Scientist: The target is a DUF5659 domain-containing protein from a Pseudomonadota bacterium, and the binder is a nanobody, numbered sequentially.

Target: MPPQGKITTTDIFKGAYFLCCGCDLDSIAFNRTVRNVQIAEFWIKGADIEVLDRDYRSGKARINPLQFREALNHLRDLLFKAKDERKRRESE

Starting nanobody: QVQLVESGGGSVQAGGSLRLSCAASGTTDSLYMMGWFRQAPGKEREGVAALVAASGRTYYADSVKGRFTVSLDNAKNTVYLQMNSLKPEDTALYYCAARRLFGSQWDKPEKFSYWGQGTQVTVSA

A model of the two together, with the target as the first chain:
Amino acid sequence: MPPQGKITTTDIFKGAYFLCCGCDLDSIAFNRTVRNVQIAEFWIKGADIEVLDRDYRSGKARINPLQFREALNHLRDLLFKAKDERKRRESE
Amino acid sequence: QVQLVESGGGSVQAGGSLRLSCAASGTTDSLYMMGWFRQAPGKEREGVAALVAASGRTYYADSVKGRFTVSLDNAKNTVYLQMNSLKPEDTALYYCAARRLFGSQWDKPEKFSYWGQGTQVTVSA
């Protein structure tokens, strides 16, 4: 079985779009910008990820807005959980 | 709560076609994926086809690609499985399933929370 593609994004809306397209959230990583601001990176894996990314960037994406809202809320919840787990590990 | 009711099963000769329907009712707005599983006597339940409601993204088992088509009618909250070029090995009890969990594992029964009662499909040689 061929491996699925991977992509990273700091755009949570793009992350939600990938979920709506059947992709998996692999992990959330935390990095700093050039201005030393902490930012979350969503690591996404899925089939046809390059095509999905192109559709998003070119305005060809078509998704159900109610389902998009649910996906976005899901990622926000996971982000909160990841931040909480990071904070707990740092205090150990 | 979500209730799933299958229909459309029956007996058909090899090479024939059937269309299964699965009507969903209840709190269906947040269902992420709907799909079809099947189980033949003495075999494990296997994924046949699935559809991601938000995008229309579909998945198929290798054994049914090109012959079966899954689709969704959002207005009726109904998922269909069009089965063409049927073979005796397609004989099984077919189940409609649905889930709210995100993810790509479309063919894992343990990922699905809602199940229909099943509809029998029998394909004669």

Where is the site?

Colleague: It spans the target's helical residues Leu19 to Cys21 and Leu66 to His74, plus nearby Gly22, Asp24, Asp48 and Asn64. All structures and outcomes here are model predictions, untested by experiment.

Scientist: The binder's Val52, in CDR2, grazes the target's Cys20 and Gly22. What does Val52Leu do to affinity?

Colleague: It is predicted to raise it, so this becomes the working design. Leucine packs against the target's Cys21, probably thanks to its longer reach.

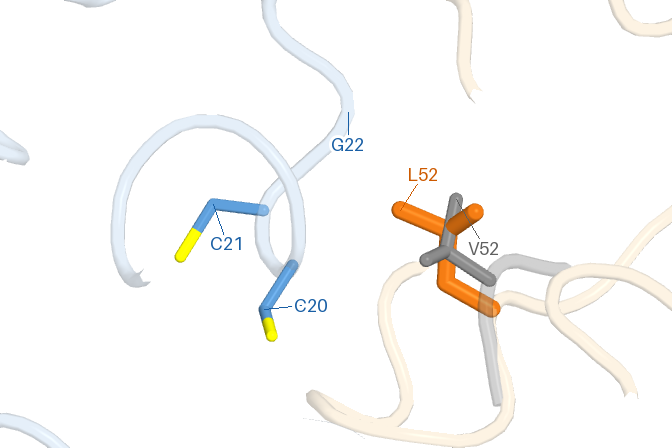
Val52Leu near Cys20, Cys21 and Gly22, with the old side chain gray, the new one orange and target residues blue. Here and below, any dashes link polar atoms that lie close in one sampled model; the text goes by what most predictions agree on, which may be fewer bonds.

Scientist: Ser104, in CDR3, hydrogen-bonds to the target's Asp24. How does predicted affinity change with Ser104Asp?

Colleague: It falls sharply, and no reliable pose emerges. Aspartate likely replaces a hydrogen-bond donor with a charge that repels Asp24.

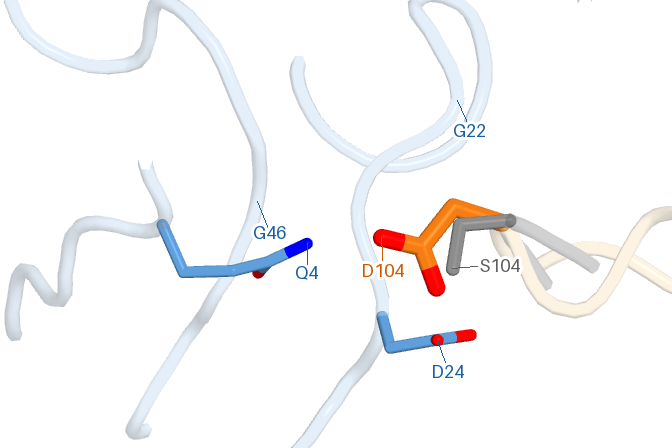
Ser104Asp near the target's Gly22 and Asp24.

Scientist: Leu52 and Ser55 both touch the target's Cys21, and Ser55 hydrogen-bonds to its Cys20 backbone. Would a candidate with Leu52Val and Ser55Leu outcompete the working design?

Colleague: No, it is predicted to lose badly, with no dependable pose. The starting design docks with Val52, so suspicion falls on Leu55, which is bulkier and lacks the hydroxyl.

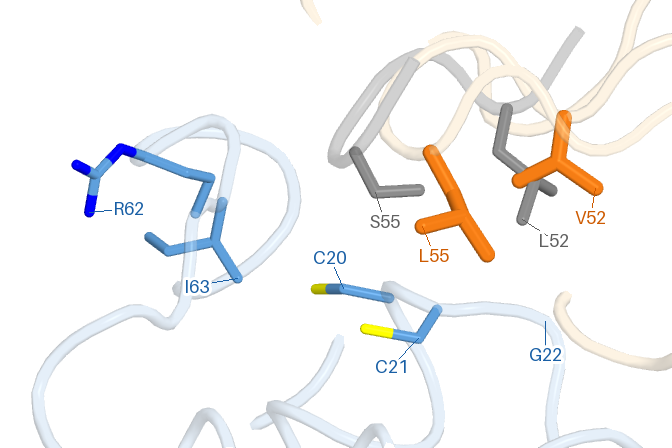
Ser55Leu and Leu52Val near the target's Cys20, Cys21 and Gly22.

Scientist: Gly103, in CDR3, brushes the target's Gly22, Cys23 and Asp24. Is Gly103Thr likely to gain or lose affinity?

Colleague: Neither; predicted affinity holds, and glycine stays. Threonine only skims Asp24, apparently adding little.

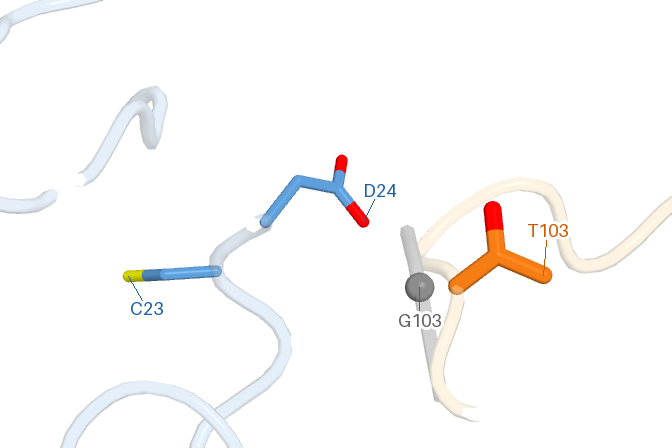
Gly103Thr near the target's Cys23 and Asp24.

Scientist: At those same binder positions, what do Ser55Val and Gly103Arg together do to affinity?

Colleague: They raise it in the model, and both carry forward. Val55 gives up the hydrogen bond but rests against the target's Cys20 and Cys21, while Arg103 just grazes Asp24. This candidate alone cannot separate their effects.

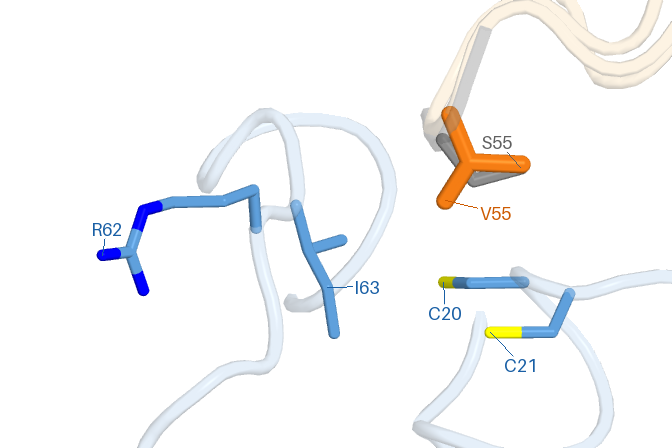
Ser55Val near the target's Cys20 and Cys21.

Scientist: Describe the effect of Val55Ser, which reverts the residue now lying against those cysteines.

Colleague: Predicted affinity rises, so serine returns to the working design. It regains the bond to Cys20's backbone, which seems worth more than valine's packing. This also isolates Gly103Arg as beneficial, perhaps through attraction to Asp24, though its slight contact explains little.

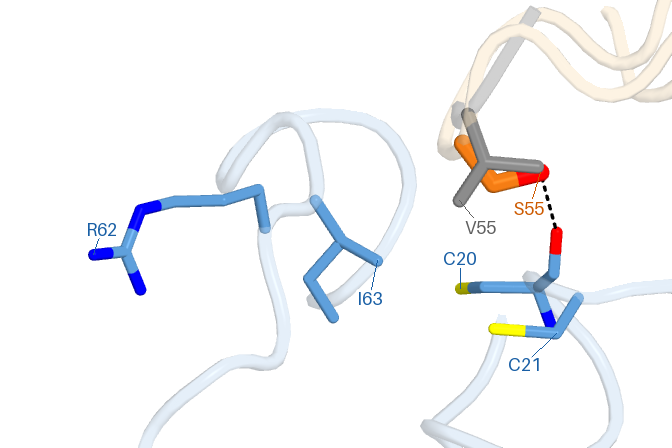
Val55Ser near the target's Cys20 and Cys21.

Scientist: Phe102, in CDR3, lies against the target's Leu19, Glu70, Ala71 and His74. Would Phe102Gly, with Ser55Asp at the Cys20 contact, beat the working design?

Colleague: No, it is expected to fall far behind, without a credible pose. Losing the ring or placing a charge against the target's backbone carbonyl could each be responsible.

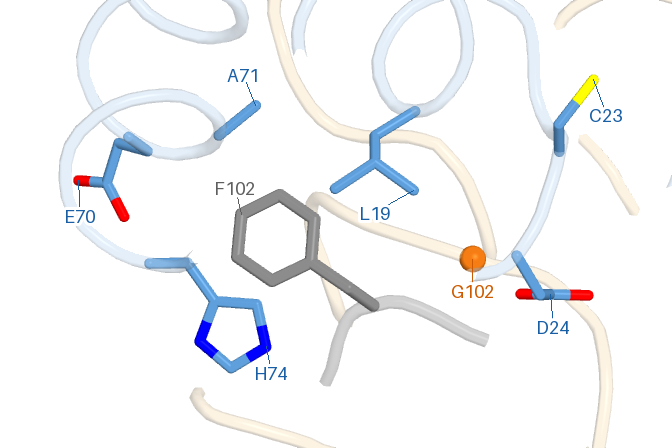
Phe102Gly near the target's Leu19, Glu70, Ala71 and His74.

Scientist: In CDR2, Leu52 touches the target's Cys21, while Arg57 bonds to that residue's backbone and forms a salt bridge with Asp48. Assess Leu52Ile with Arg57Gly.

Colleague: A large loss of affinity is predicted, with no trustworthy pose, so neither stays. Glycine cannot replace arginine's polar contacts, although isoleucine's different branching may also hurt.

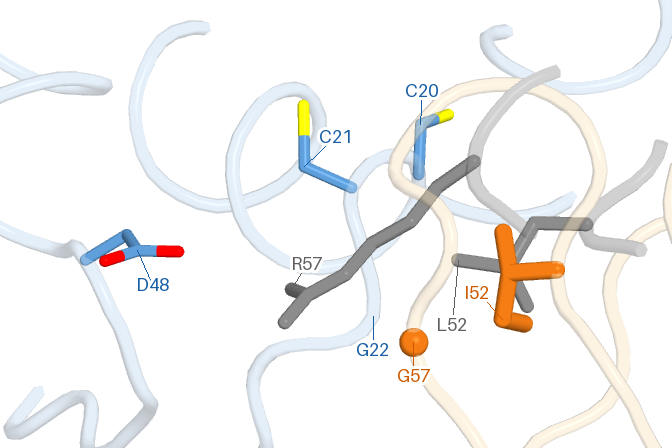
Leu52Ile and Arg57Gly near the target's Cys21 and Asp48.

Scientist: Asp29, in CDR1, touches the target's Leu66 and bonds through its backbone to Gln67. Lys111, in CDR3, has no lasting contact. What do Asp29Arg and Lys111Leu do?

Colleague: They raise predicted affinity and join the working design. Arg29 makes the same contacts and Leu111 still has no steady partner, so the contacts neither explain the gain nor say which substitution matters.

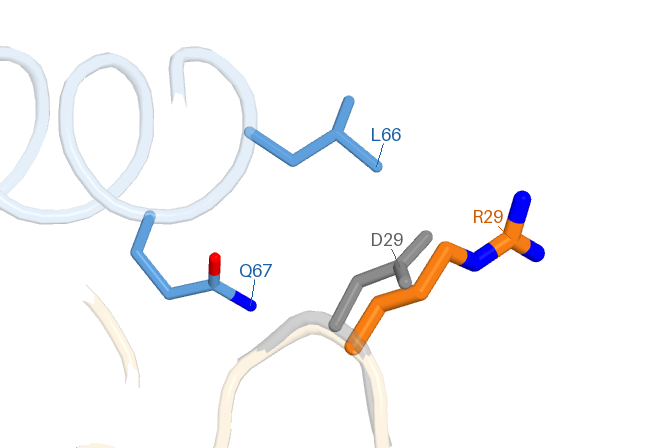
Asp29Arg near the target's Leu66 and Gln67.

Scientist: Ala54, in CDR2, nestles against the target's Cys20 and Gln67 and shares a backbone hydrogen bond with Asn64. How does affinity change with Ala54Asn, plus Ser55Met at the neighboring Cys20 contact?

Colleague: Predicted affinity drops steeply. Asn54 keeps only Gln67 and Met55 only Cys21. Both hydrogen bonds disappear, as does the packing of the binder's Leu52, suggesting that larger side chains displace the loop.

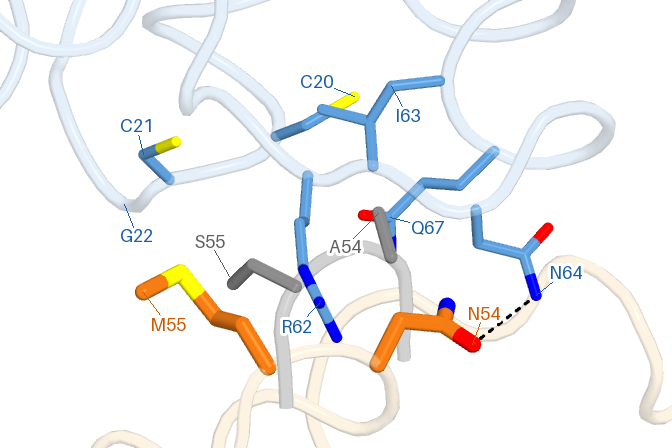
Ala54Asn and Ser55Met near the target's Cys20, Cys21, Asn64 and Gln67.

Scientist: Ser30, in CDR1, touches the target's Glu70. Would Ser30Arg, with Ala54Arg at the spot beside Cys20 and Asn64, outcompete the working design?

Colleague: No, the prediction puts it far behind. Arg30 forms a salt bridge with Glu70 but sits near the target's like-charged Arg69. Arg54 touches Asn64 and Gln67 without the backbone bond, and the binder's Leu52 and Ser55 lose their hold on the cysteines. Crowding in CDR2 is plausible, though either substitution may contribute.

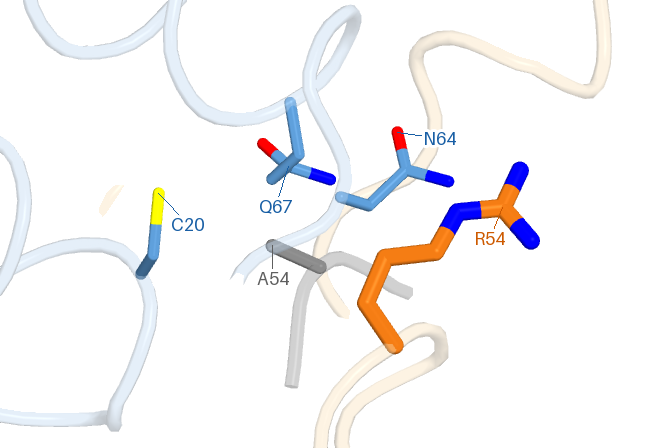
Ala54Arg near the target's Cys20, Asn64 and Gln67.

Scientist: In CDR3, Arg99 has no stable contact, and Phe102 spans the target's Leu19, Glu70, Ala71 and His74. Are Arg99Lys and Phe102Tyr likely to gain or lose affinity?

Colleague: A gain is predicted, and both are kept. Tyr102 retains that packing except at Glu70 and hydrogen-bonds to Ala71's backbone, while the binder's Tyr32 loses its bond to Leu19's backbone. The new hydroxyl may explain the gain, but Lys99, still without steady contacts, cannot be excluded.

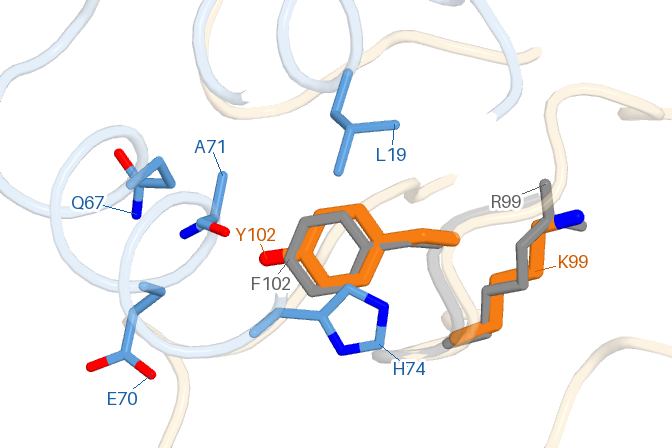
Phe102Tyr and Arg99Lys, shown with the target's Leu19, Ala71 and His74.

Scientist: Tyr32, in CDR1, now only brushes the target's Leu19 and Gly22. Ser104 rests on Gly22 and bonds to Asp24. What do Tyr32Arg and Ser104Leu do?

Colleague: They greatly reduce predicted affinity, leaving no convincing pose. Leucine cannot supply serine's side-chain bond, consistent with the aspartate result, but Arg32 may share the blame.

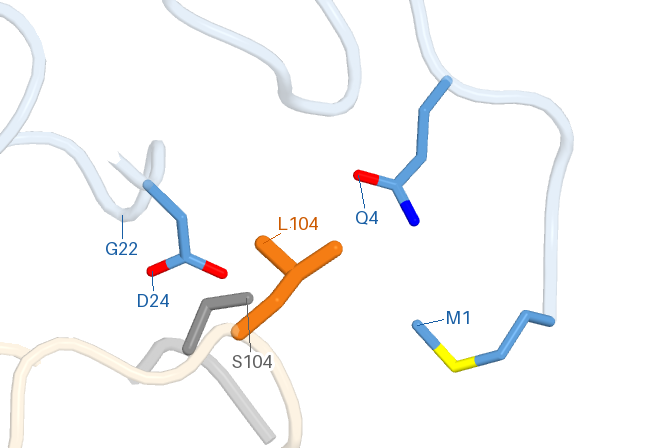
Ser104Leu near the target's Gly22 and Asp24.

Scientist: Describe the change from Tyr32Phe alone, at that light contact with Leu19 and Gly22.

Colleague: Predicted affinity falls, so tyrosine stays. Phenylalanine brushes the same residues. The binder's Arg29 gains a salt bridge to Glu70, but Ser104 comes off Gly22. The hydroxyl may help position the loops, though the contacts leave that uncertain.

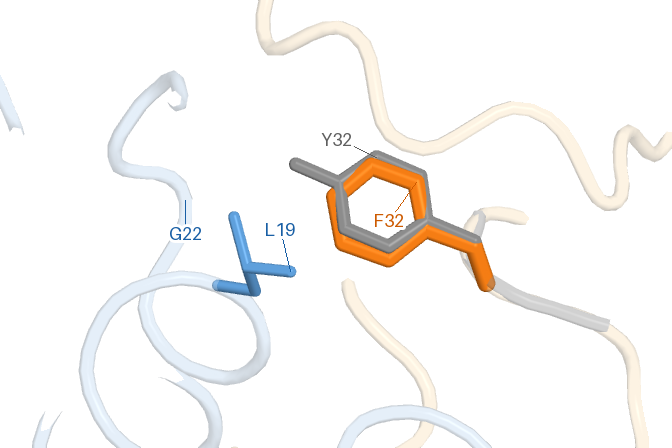
Tyr32Phe near the target's Leu19 and Gly22.

Scientist: Tyr102 covers the target's Leu19, Ala71 and His74. Would Tyr102Val outcompete the working design?

Colleague: No, it is predicted to lose. Valine touches Leu19 and His74 but loses both the packing and the bond at Ala71, probably because it is short and lacks a hydroxyl. The binder's Tyr32 regains its Leu19 bond, evidently without compensating.

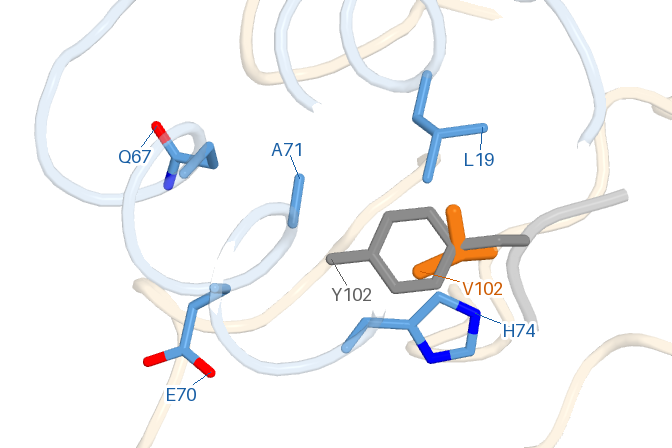
Tyr102Val near the target's Leu19, Ala71 and His74.

Scientist: Ala54 and Ser55 still hydrogen-bond to the backbone of the target's Asn64 and Cys20. Assess Ala54Phe with Ser55Tyr.

Colleague: Expect a large loss of affinity. Phe54 touches the target's Ile63, Asn64 and Gln67, and Tyr55 reaches its Cys21 and Leu52. Both hydrogen bonds vanish, however, and the binder's Arg29 and Ala53 leave Gln67. The rings likely prevent close seating.

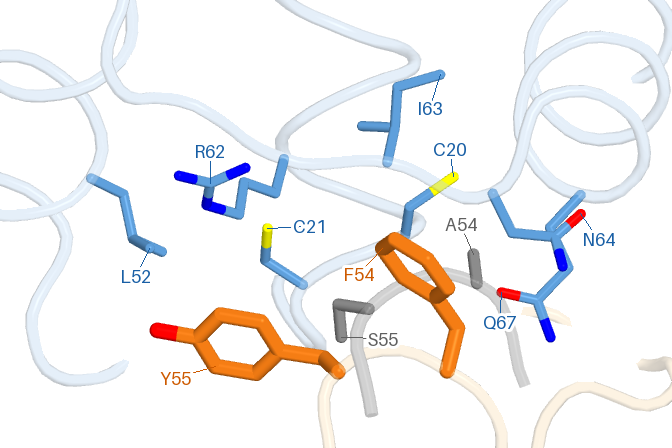
Ala54Phe and Ser55Tyr near the target's Cys20, Cys21, Asn64 and Gln67.

Scientist: Which design is best overall?

Colleague: The one carrying Asp29Arg, Val52Leu, Arg99Lys, Phe102Tyr, Gly103Arg and Lys111Leu. It has a confidently modelled interface and is predicted to bind far better than the start.

Final nanobody: QVQLVESGGGSVQAGGSLRLSCAASGTTRSLYMMGWFRQAPGKEREGVAALLAASGRTYYADSVKGRFTVSLDNAKNTVYLQMNSLKPEDTALYYCAAKRLYRSQWDKPELFSYWGQGTQVTVSA

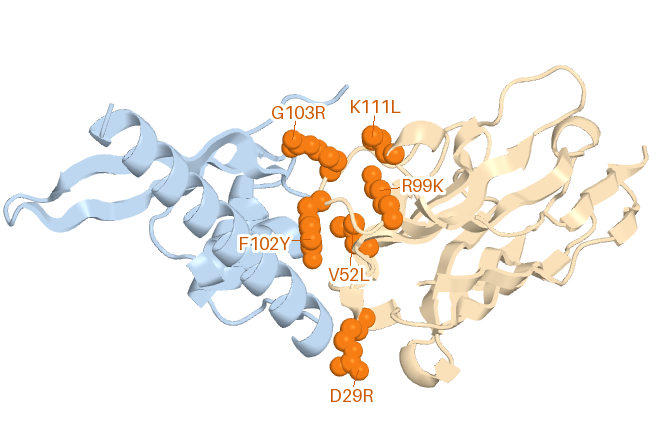
The final complex, with the target pale blue, the binder pale orange and side chains that differ from the start as orange spheres.

Scientist: So what does this target want from a binder?

Colleague: The predictions favor a close-fitting CDR2: leucine at 52 against the target's Cys21, small residues at 54 and 55 bonding to its backbone, and arginine at 57 pairing with Asp48. In CDR3, they favor an aromatic ring at 102, probably tyrosine, across Leu19, Ala71 and His74, then arginine at 103 and serine at 104 beside Asp24. In CDR1, tyrosine beats phenylalanine at 32, and the backbone at 29 bonds to Gln67. They disfavor negative charge at 104, a small side chain at 102, and bulk at 54 and 55, although that last lesson comes from paired substitutions.